The target was the HicB-like antitoxin of toxin-antitoxin system domain-containing protein from Actinomycetes.

Target sequence: MGRKAKGDRHTIFTSMPTEAAQIVKAEASKLGCYIGDYIGWVVCDHFNVPAEVPLGEVTDHPEPAPTADGRVKYRAMIPREAADRVIPEAERRGNSLGDYVAKILCDRFGVPFEPRVKKKALRAWQMAGEAREQLPMTG

Starting nanobody, numbered sequentially: QLQLVESGGGLVQAGGSMRLSCAASGSISGDVMGWHRQAPGKQRELVAAILSLYTGYDDSVKGRFTISRDNTKNTVYLQMNSLKVEDTAVYYCARSIPGLGISFDYWGQGTQVTVSS

Folding the sequences together gives this model.
Amino acid sequence: MGRKAKGDRHTIFTSMPTEAAQIVKAEASKLGCYIGDYIGWVVCDHFNVPAEVPLGEVTDHPEPAPTADGRVKYRAMIPREAADRVIPEAERRGNSLGDYVAKILCDRFGVPFEPRVKKKALRAWQMAGEAREQLPMTG
Amino acid sequence: QLQLVESGGGLVQAGGSMRLSCAASGSISGDVMGWHRQAPGKQRELVAAILSLYTGYDDSVKGRFTISRDNTKNTVYLQMNSLKVEDTAVYYCARSIPGLGISFDYWGQGTQVTVSS
Repeated sequence: MGRKAKGDRHTIFTSMPTEAAQIVKAEASKLGCYIGDYIGWVVCDHFNVPAEVPLGEVTDHPEPAPTADGRVKYRAMIPREAADRVIPEAERRGNSLGDYVAKILCDRFGVPFEPRVKKKALRAWQMAGEAREQLPMTG
Repeated sequence: QLQLVESGGGLVQAGGSMRLSCAASGSISGDVMGWHRQAPGKQRELVAAILSLYTGYDDSVKGRFTISRDNTKNTVYLQMNSLKVEDTAVYYCARSIPGLGISFDYWGQGTQVTVSS
């Protein structure tokens, strides 16, 4: 028996450095849970959202398989309550949801990671900066 | 150096209840804390884990055991209800720090729980 469905859920695809993926694998192995459930548990903890995870059921965790950019992709499902918190925060930072989740994990692990800023966010910030430059600078 | 000390074990009849405590000598905030048990002749197994207020349970104890924590006392609890003879084991409190290791990083000395029929 694999994953449990728990009410209204939101799927996240996250991409993280190989070093962080190795730690995710090790932590999921300690708990005997799916990697996706571990990721969801950490996200819920970050936003103080209640969650429960089955332990001890999973004994085999796949080796991280990095893509050409040195990142490992995982899928996680989180409760809607957590999604309602993480999605707006990623948007405010100009990050994709997946990059922001990777940042949460990397920060927890002490792994260096800089989320990419979407072109749309960069353009909006640039336009706001141009508008500010046209305002009087004297107090 | 973090130290973990379990207490509350003892002899109890099947169907009874017992609460274990794990006192930490320092802050446990932000870390995964777990209760493991080891029955005679068996491998040590994780039965419950907690991260902040968020819990996980092995299927064999779900609905009967409850893990909780009190950060003001740096203490983790395991409330065990509807105890079965199969729950007889030494119970260990443990702390995990994220890393490449496959075992929890800090361990208590254990407390014996014996469930008689």

All structures and binding effects were computed rather than measured.

The first mutant carried leucine in place of binder Thr55, a CDR2 residue whose backbone hydrogen-bonded to those of target Ala51 and Val53. Here the replacement kept predicted binding about steady. Leu55 only grazed target residues 51 to 53, and the contacts did not explain why losing the bonds cost so little. The starting sequence remained the template, the best design so far.

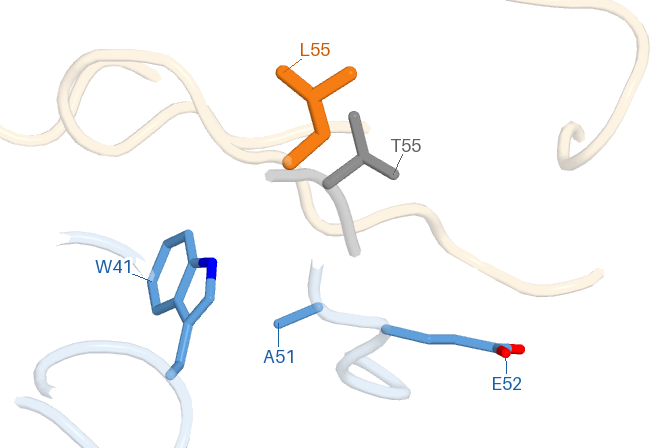
Leucine (orange) in place of binder Thr55 (gray), with target Trp41, Ala51 and Glu52 (blue). Here and below, any dashes link polar atoms that lie close in one sampled model; the text goes by what most predictions agree on, which may be fewer bonds.

Tryptophan in place of Thr55 was combined with phenylalanine in place of Gly99 and valine in place of Phe104. In CDR3, the Gly99 backbone had bonded to target Glu27, and Phe104 had rested against target Lys30. The sequence containing these replacements was predicted to bind far more loosely. No reliable complex emerged, and the loss could not be assigned to one residue.

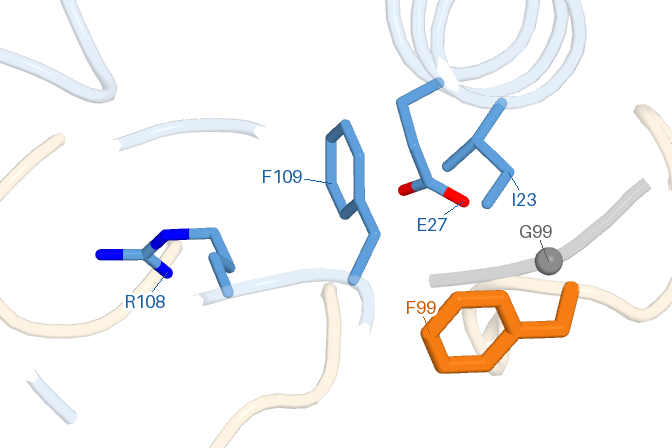
Phenylalanine in place of binder Gly99, with target Ile23, Glu27, Arg108 and Phe109.

The next mutant had isoleucine in place of Val32, glycine in place of Ser52 and arginine in place of Leu53. Val32 of CDR1 had touched target Trp41, while in CDR2 Ser52 had hydrogen-bonded to target Asp45 and Leu53 had lacked a consistent partner. Against the target, the combination made for a better predicted binder, which became the template. Ile32 met target Leu31, Gly52 scarcely reached target Asp45, and Arg53 lay against target Asn48 and Pro50, bonding to the backbone at Asn48 and Ala51. Binder Ala49 gained contact with target Trp41, while Gly99 lost its bond. The arginine contacts may have helped, although no replacement was tested alone.

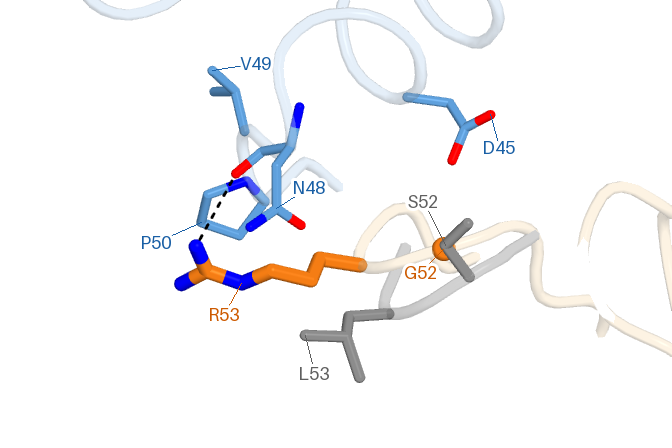
Arginine and glycine in place of binder Leu53 and Ser52, with target Asp45, Asn48, Val49 and Pro50.

Lysine was then put in place of Thr55, still paired with target Ala51 and Val53. The resulting binder was modelled as about as tight as the template, which was retained. Lys55 kept both backbone bonds, suggesting that this pairing did not require threonine.

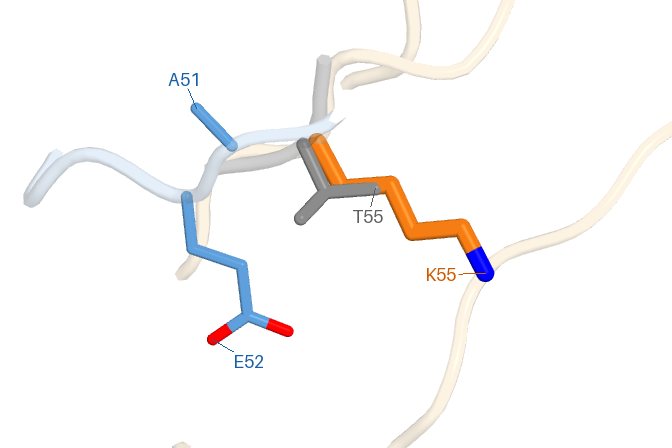
Lysine in place of binder Thr55, with target Ala51 and Glu52.

Valine in place of Ala49 altered a CDR2 residue lying against target Trp41. Within the binder, this change greatly decreased computed affinity. The nanobody could not be placed with confidence, possibly because a side chain branching so near the backbone fitted poorly beside the indole ring.

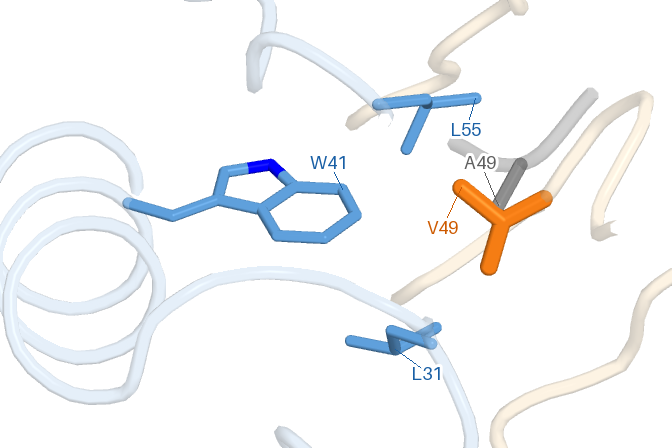
Valine in place of binder Ala49, with target Leu31, Trp41 and Leu55.

Another mutant combined glutamine in place of Gly30, methionine in place of Ala49 and phenylalanine in place of Gly56. The original residues had, respectively, bonded through the backbone to target Arg108, contacted target Trp41, and brushed target Trp41, Val53 and Leu55. Predicted binding strength was far lower than for the template. No dependable arrangement was found; enlarging three small residues may have crowded the interface.

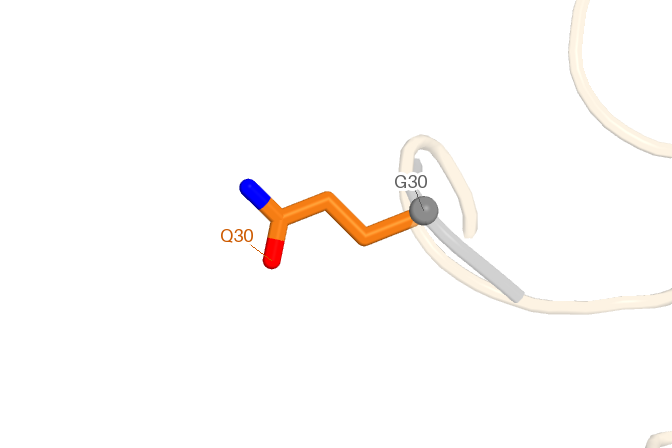
Glutamine in place of binder Gly30, overlaid on the template's pose, with no target residue near enough to draw.

Glutamate was tested in place of Arg53, which had engaged target Asn48, Pro50 and Ala51. Here the replacement lowered predicted binding. The nanobody sat differently, and Glu53 found no lasting partner. Glutamate's side chain cannot donate a hydrogen bond to a backbone carbonyl, and its charge may have suited this acidic region poorly.

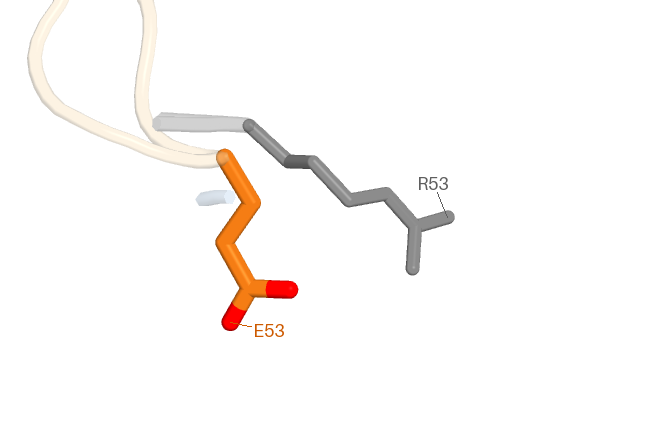
Glutamate in place of binder Arg53, with the template overlaid on the new pose and no target residue near enough to draw.

Methionine in place of Pro98 changed the CDR3 residue touching target Phe109. The sequence containing it was predicted to bind much more loosely. It yielded no trustworthy complex, perhaps because the proline ring had held the loop in shape.

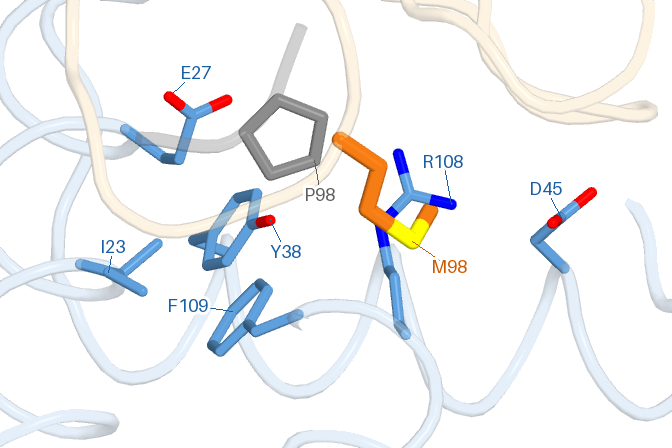
Methionine in place of binder Pro98, overlaid on the template's pose, with target residues including Glu27, Arg108 and Phe109.

Serine in place of Leu51, leucine in place of Gly56 and alanine in place of Phe104 came together. Leu51 had leaned on target Trp41 and Asp45, Gly56 had skimmed target Trp41, Val53 and Leu55, and Phe104 had met target Lys30. Against the target, this set made for a far worse predicted binder. Its position was uncertain; lost hydrophobic surface or crowding at binder position 56 could have contributed.

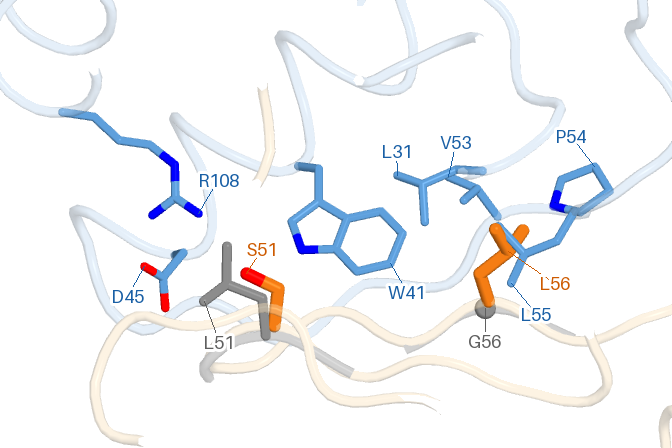
Serine and leucine in place of binder Leu51 and Gly56, overlaid on the template's pose, with target residues including Trp41, Asp45, Val53 and Leu55.

It was valine in place of Asp58 that was evaluated next, at a CDR2 position in faint contact with target Leu55 and Gly56. The result was a tighter predicted binder and became the template. Val58 packed against target Leu55, and binder Pro98 gained contact with target Arg108. A nonpolar side chain probably suited the leucine better than a carboxylate had.

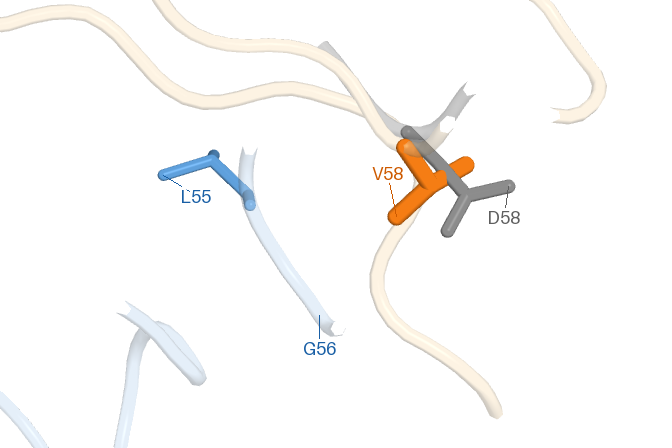
Valine in place of binder Asp58, with target Leu55 and Gly56.

Tyrosine was introduced in place of Ile50, a CDR2 residue that had hardly reached target Trp41. This change sharply decreased the binder's modelled affinity. Tyr50 made no persistent target contact. Binder Arg53 and Tyr54 gained hydrogen bonds, but Gly30, Ala49 and Leu51 lost contacts with target Arg108, Trp41 and Asp45, respectively. The harm therefore seemed indirect, perhaps through a reshaping of CDR2.

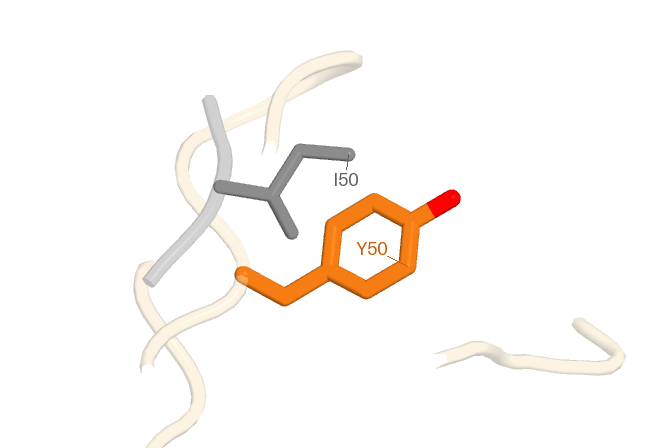
Tyrosine in place of binder Ile50, with no target residue near enough to draw.

Isoleucine went in place of Gly99, whose backbone again bonded to target Glu27 in this template. Computed binding strength for the mutant was much lower. Ile99 lacked that bond and merely brushed target Ile23, while binder Ile97, Pro98 and Leu100 lost contacts with target Lys30, Arg108 and Gln22, respectively. A bulky side chain probably disturbed a loop shape that favored glycine.

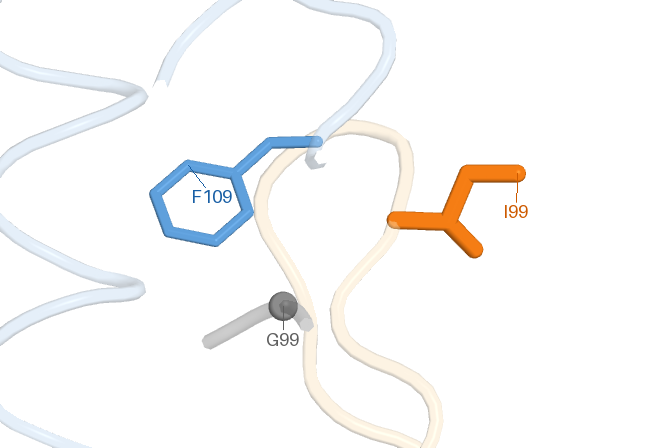
Isoleucine in place of binder Gly99, with target Phe109 and the template overlaid on the new pose.

Arginine in place of Ile32 altered a residue nestled against target Leu31, Tyr38 and Trp41. Here the replacement lowered predicted binding severely. No convincing complex was obtained, and a long, charged side chain was presumably ill suited to this hydrophobic patch.

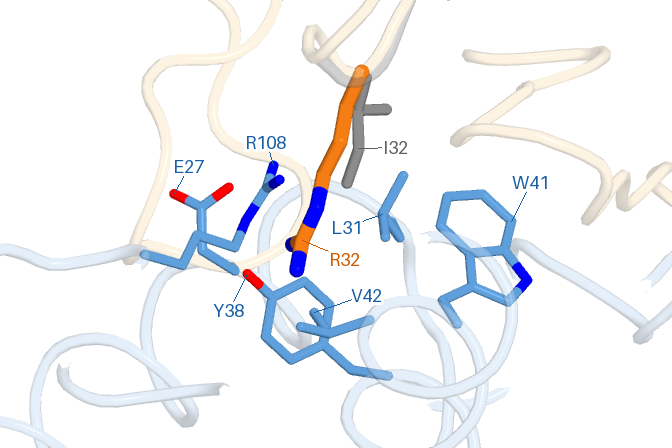
Arginine in place of binder Ile32, overlaid on the template's pose, with target residues including Leu31, Tyr38 and Trp41.

Valine was examined in place of Leu51, which had contacted target Trp41, Val42, Asp45 and Arg108. The sequence containing it was expected to bind far more loosely. The nanobody shifted, leaving Val51 against target Trp41 and Val53. Binder Tyr54 gained a bond to target Asp45, but Gly30, Ile32 and Ala49 lost contacts with target Arg108, Leu31 and Trp41, respectively. Leucine's longer reach seemed to help seat the binder.

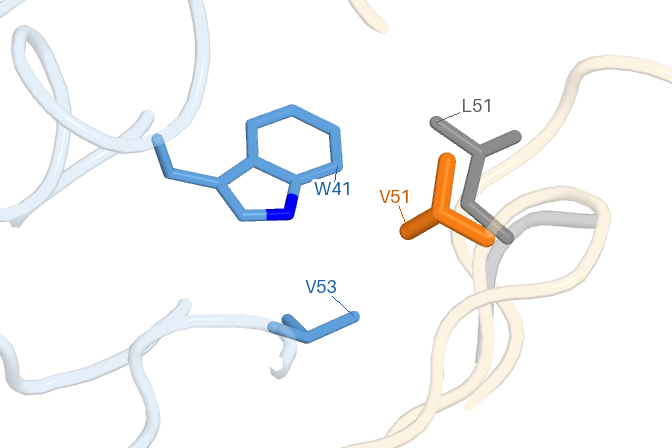
Valine in place of binder Leu51, with target Trp41 and Val53 and the template overlaid on the new pose.

Valine in place of Tyr54 changed a CDR2 residue that had lain against target Gly40, Trp41, Cys44, Ala51 and Val53. Against the target, this made for a better predicted binder, carried forward as the template. Val54 contacted target Trp41, Cys44, Asp45 and Ala51. The backbone of binder Thr55 gained a hydrogen bond to target Trp41, while Arg53 lost its bond to target Ala51. The smaller side chain may have let CDR2 settle more comfortably against the target helix.

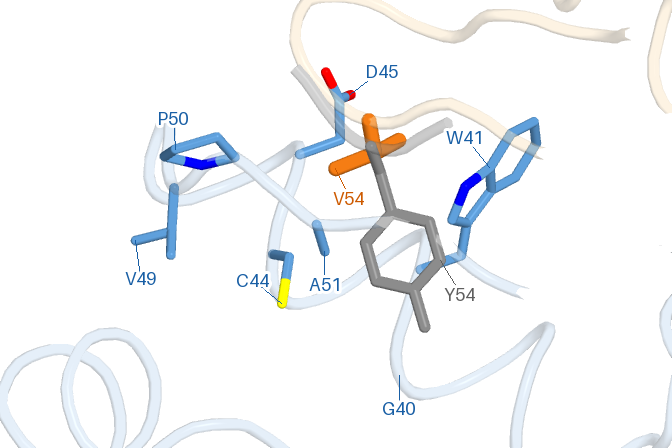
Valine in place of binder Tyr54, with target residues including Trp41, Cys44, Asp45 and Ala51.

Phenylalanine in place of Ala49 was combined with tyrosine in place of Ile50 and asparagine in place of Gly99. Ala49 had rested on target Trp41, Ile50 had grazed it, and Gly99 had lightly touched target Ile23, Ala26 and Glu27. The resulting binder was predicted to be looser than the template, which was kept. Phe49 reached target Leu31, Trp41, Val53 and Leu55, Asn99 hydrogen-bonded to target Lys30, and Tyr50 had no regular partner. Binder Ile32 and Leu51 lost contact with target Trp41 and Arg108, respectively, and Arg53 lost its bond to the target Asn48 backbone. Tyr50, unfavorable alone, may have contributed, whereas the Phe49 contacts suggested that position 49 could accommodate some larger residues.

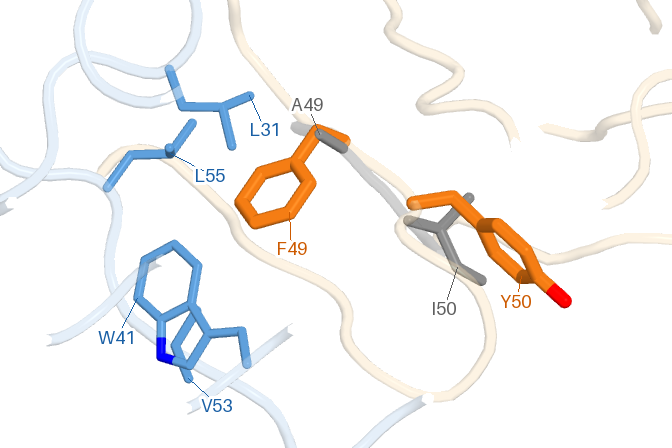
Phenylalanine and tyrosine in place of binder Ala49 and Ile50, with target Leu31, Trp41, Val53 and Leu55.

The best design overall carried Ile32, Gly52, Arg53, Val54 and Val58. It was predicted to bind far better than the starting nanobody, with a confidently modelled interface.

Final sequence: QLQLVESGGGLVQAGGSMRLSCAASGSISGDIMGWHRQAPGKQRELVAAILGRVTGYVDSVKGRFTISRDNTKNTVYLQMNSLKVEDTAVYYCARSIPGLGISFDYWGQGTQVTVSS

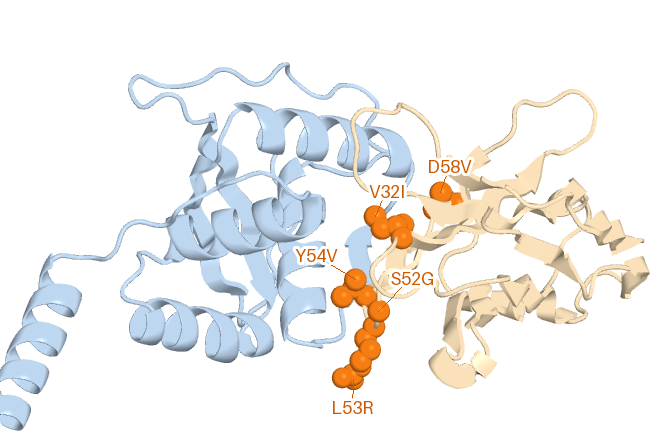
The final complex, with the target pale blue, the binder pale orange and side chains that differ from the start as orange spheres.

Overall, the predictions favored aliphatic side chains around target Trp41 and Leu31, supplied by binder Ile32, Ala49, Leu51 and Val54, with Val58 against target Leu55. Binder Thr55 and Tyr57 paired by their backbones with target Ala51, Val53 and Leu55, and position 55 tolerated leucine or lysine. Arginine was preferred to glutamate at binder position 53, beside target Asn48. In CDR3, the predictions favored keeping Pro98 and Gly99, in a loop where Ser96, Ile97, Phe104 and the salt-bridging Asp105 converged on target Lys30. They disfavored arginine at binder position 32, valine at 49 or 51, tyrosine at 50, methionine at 98 and isoleucine at 99.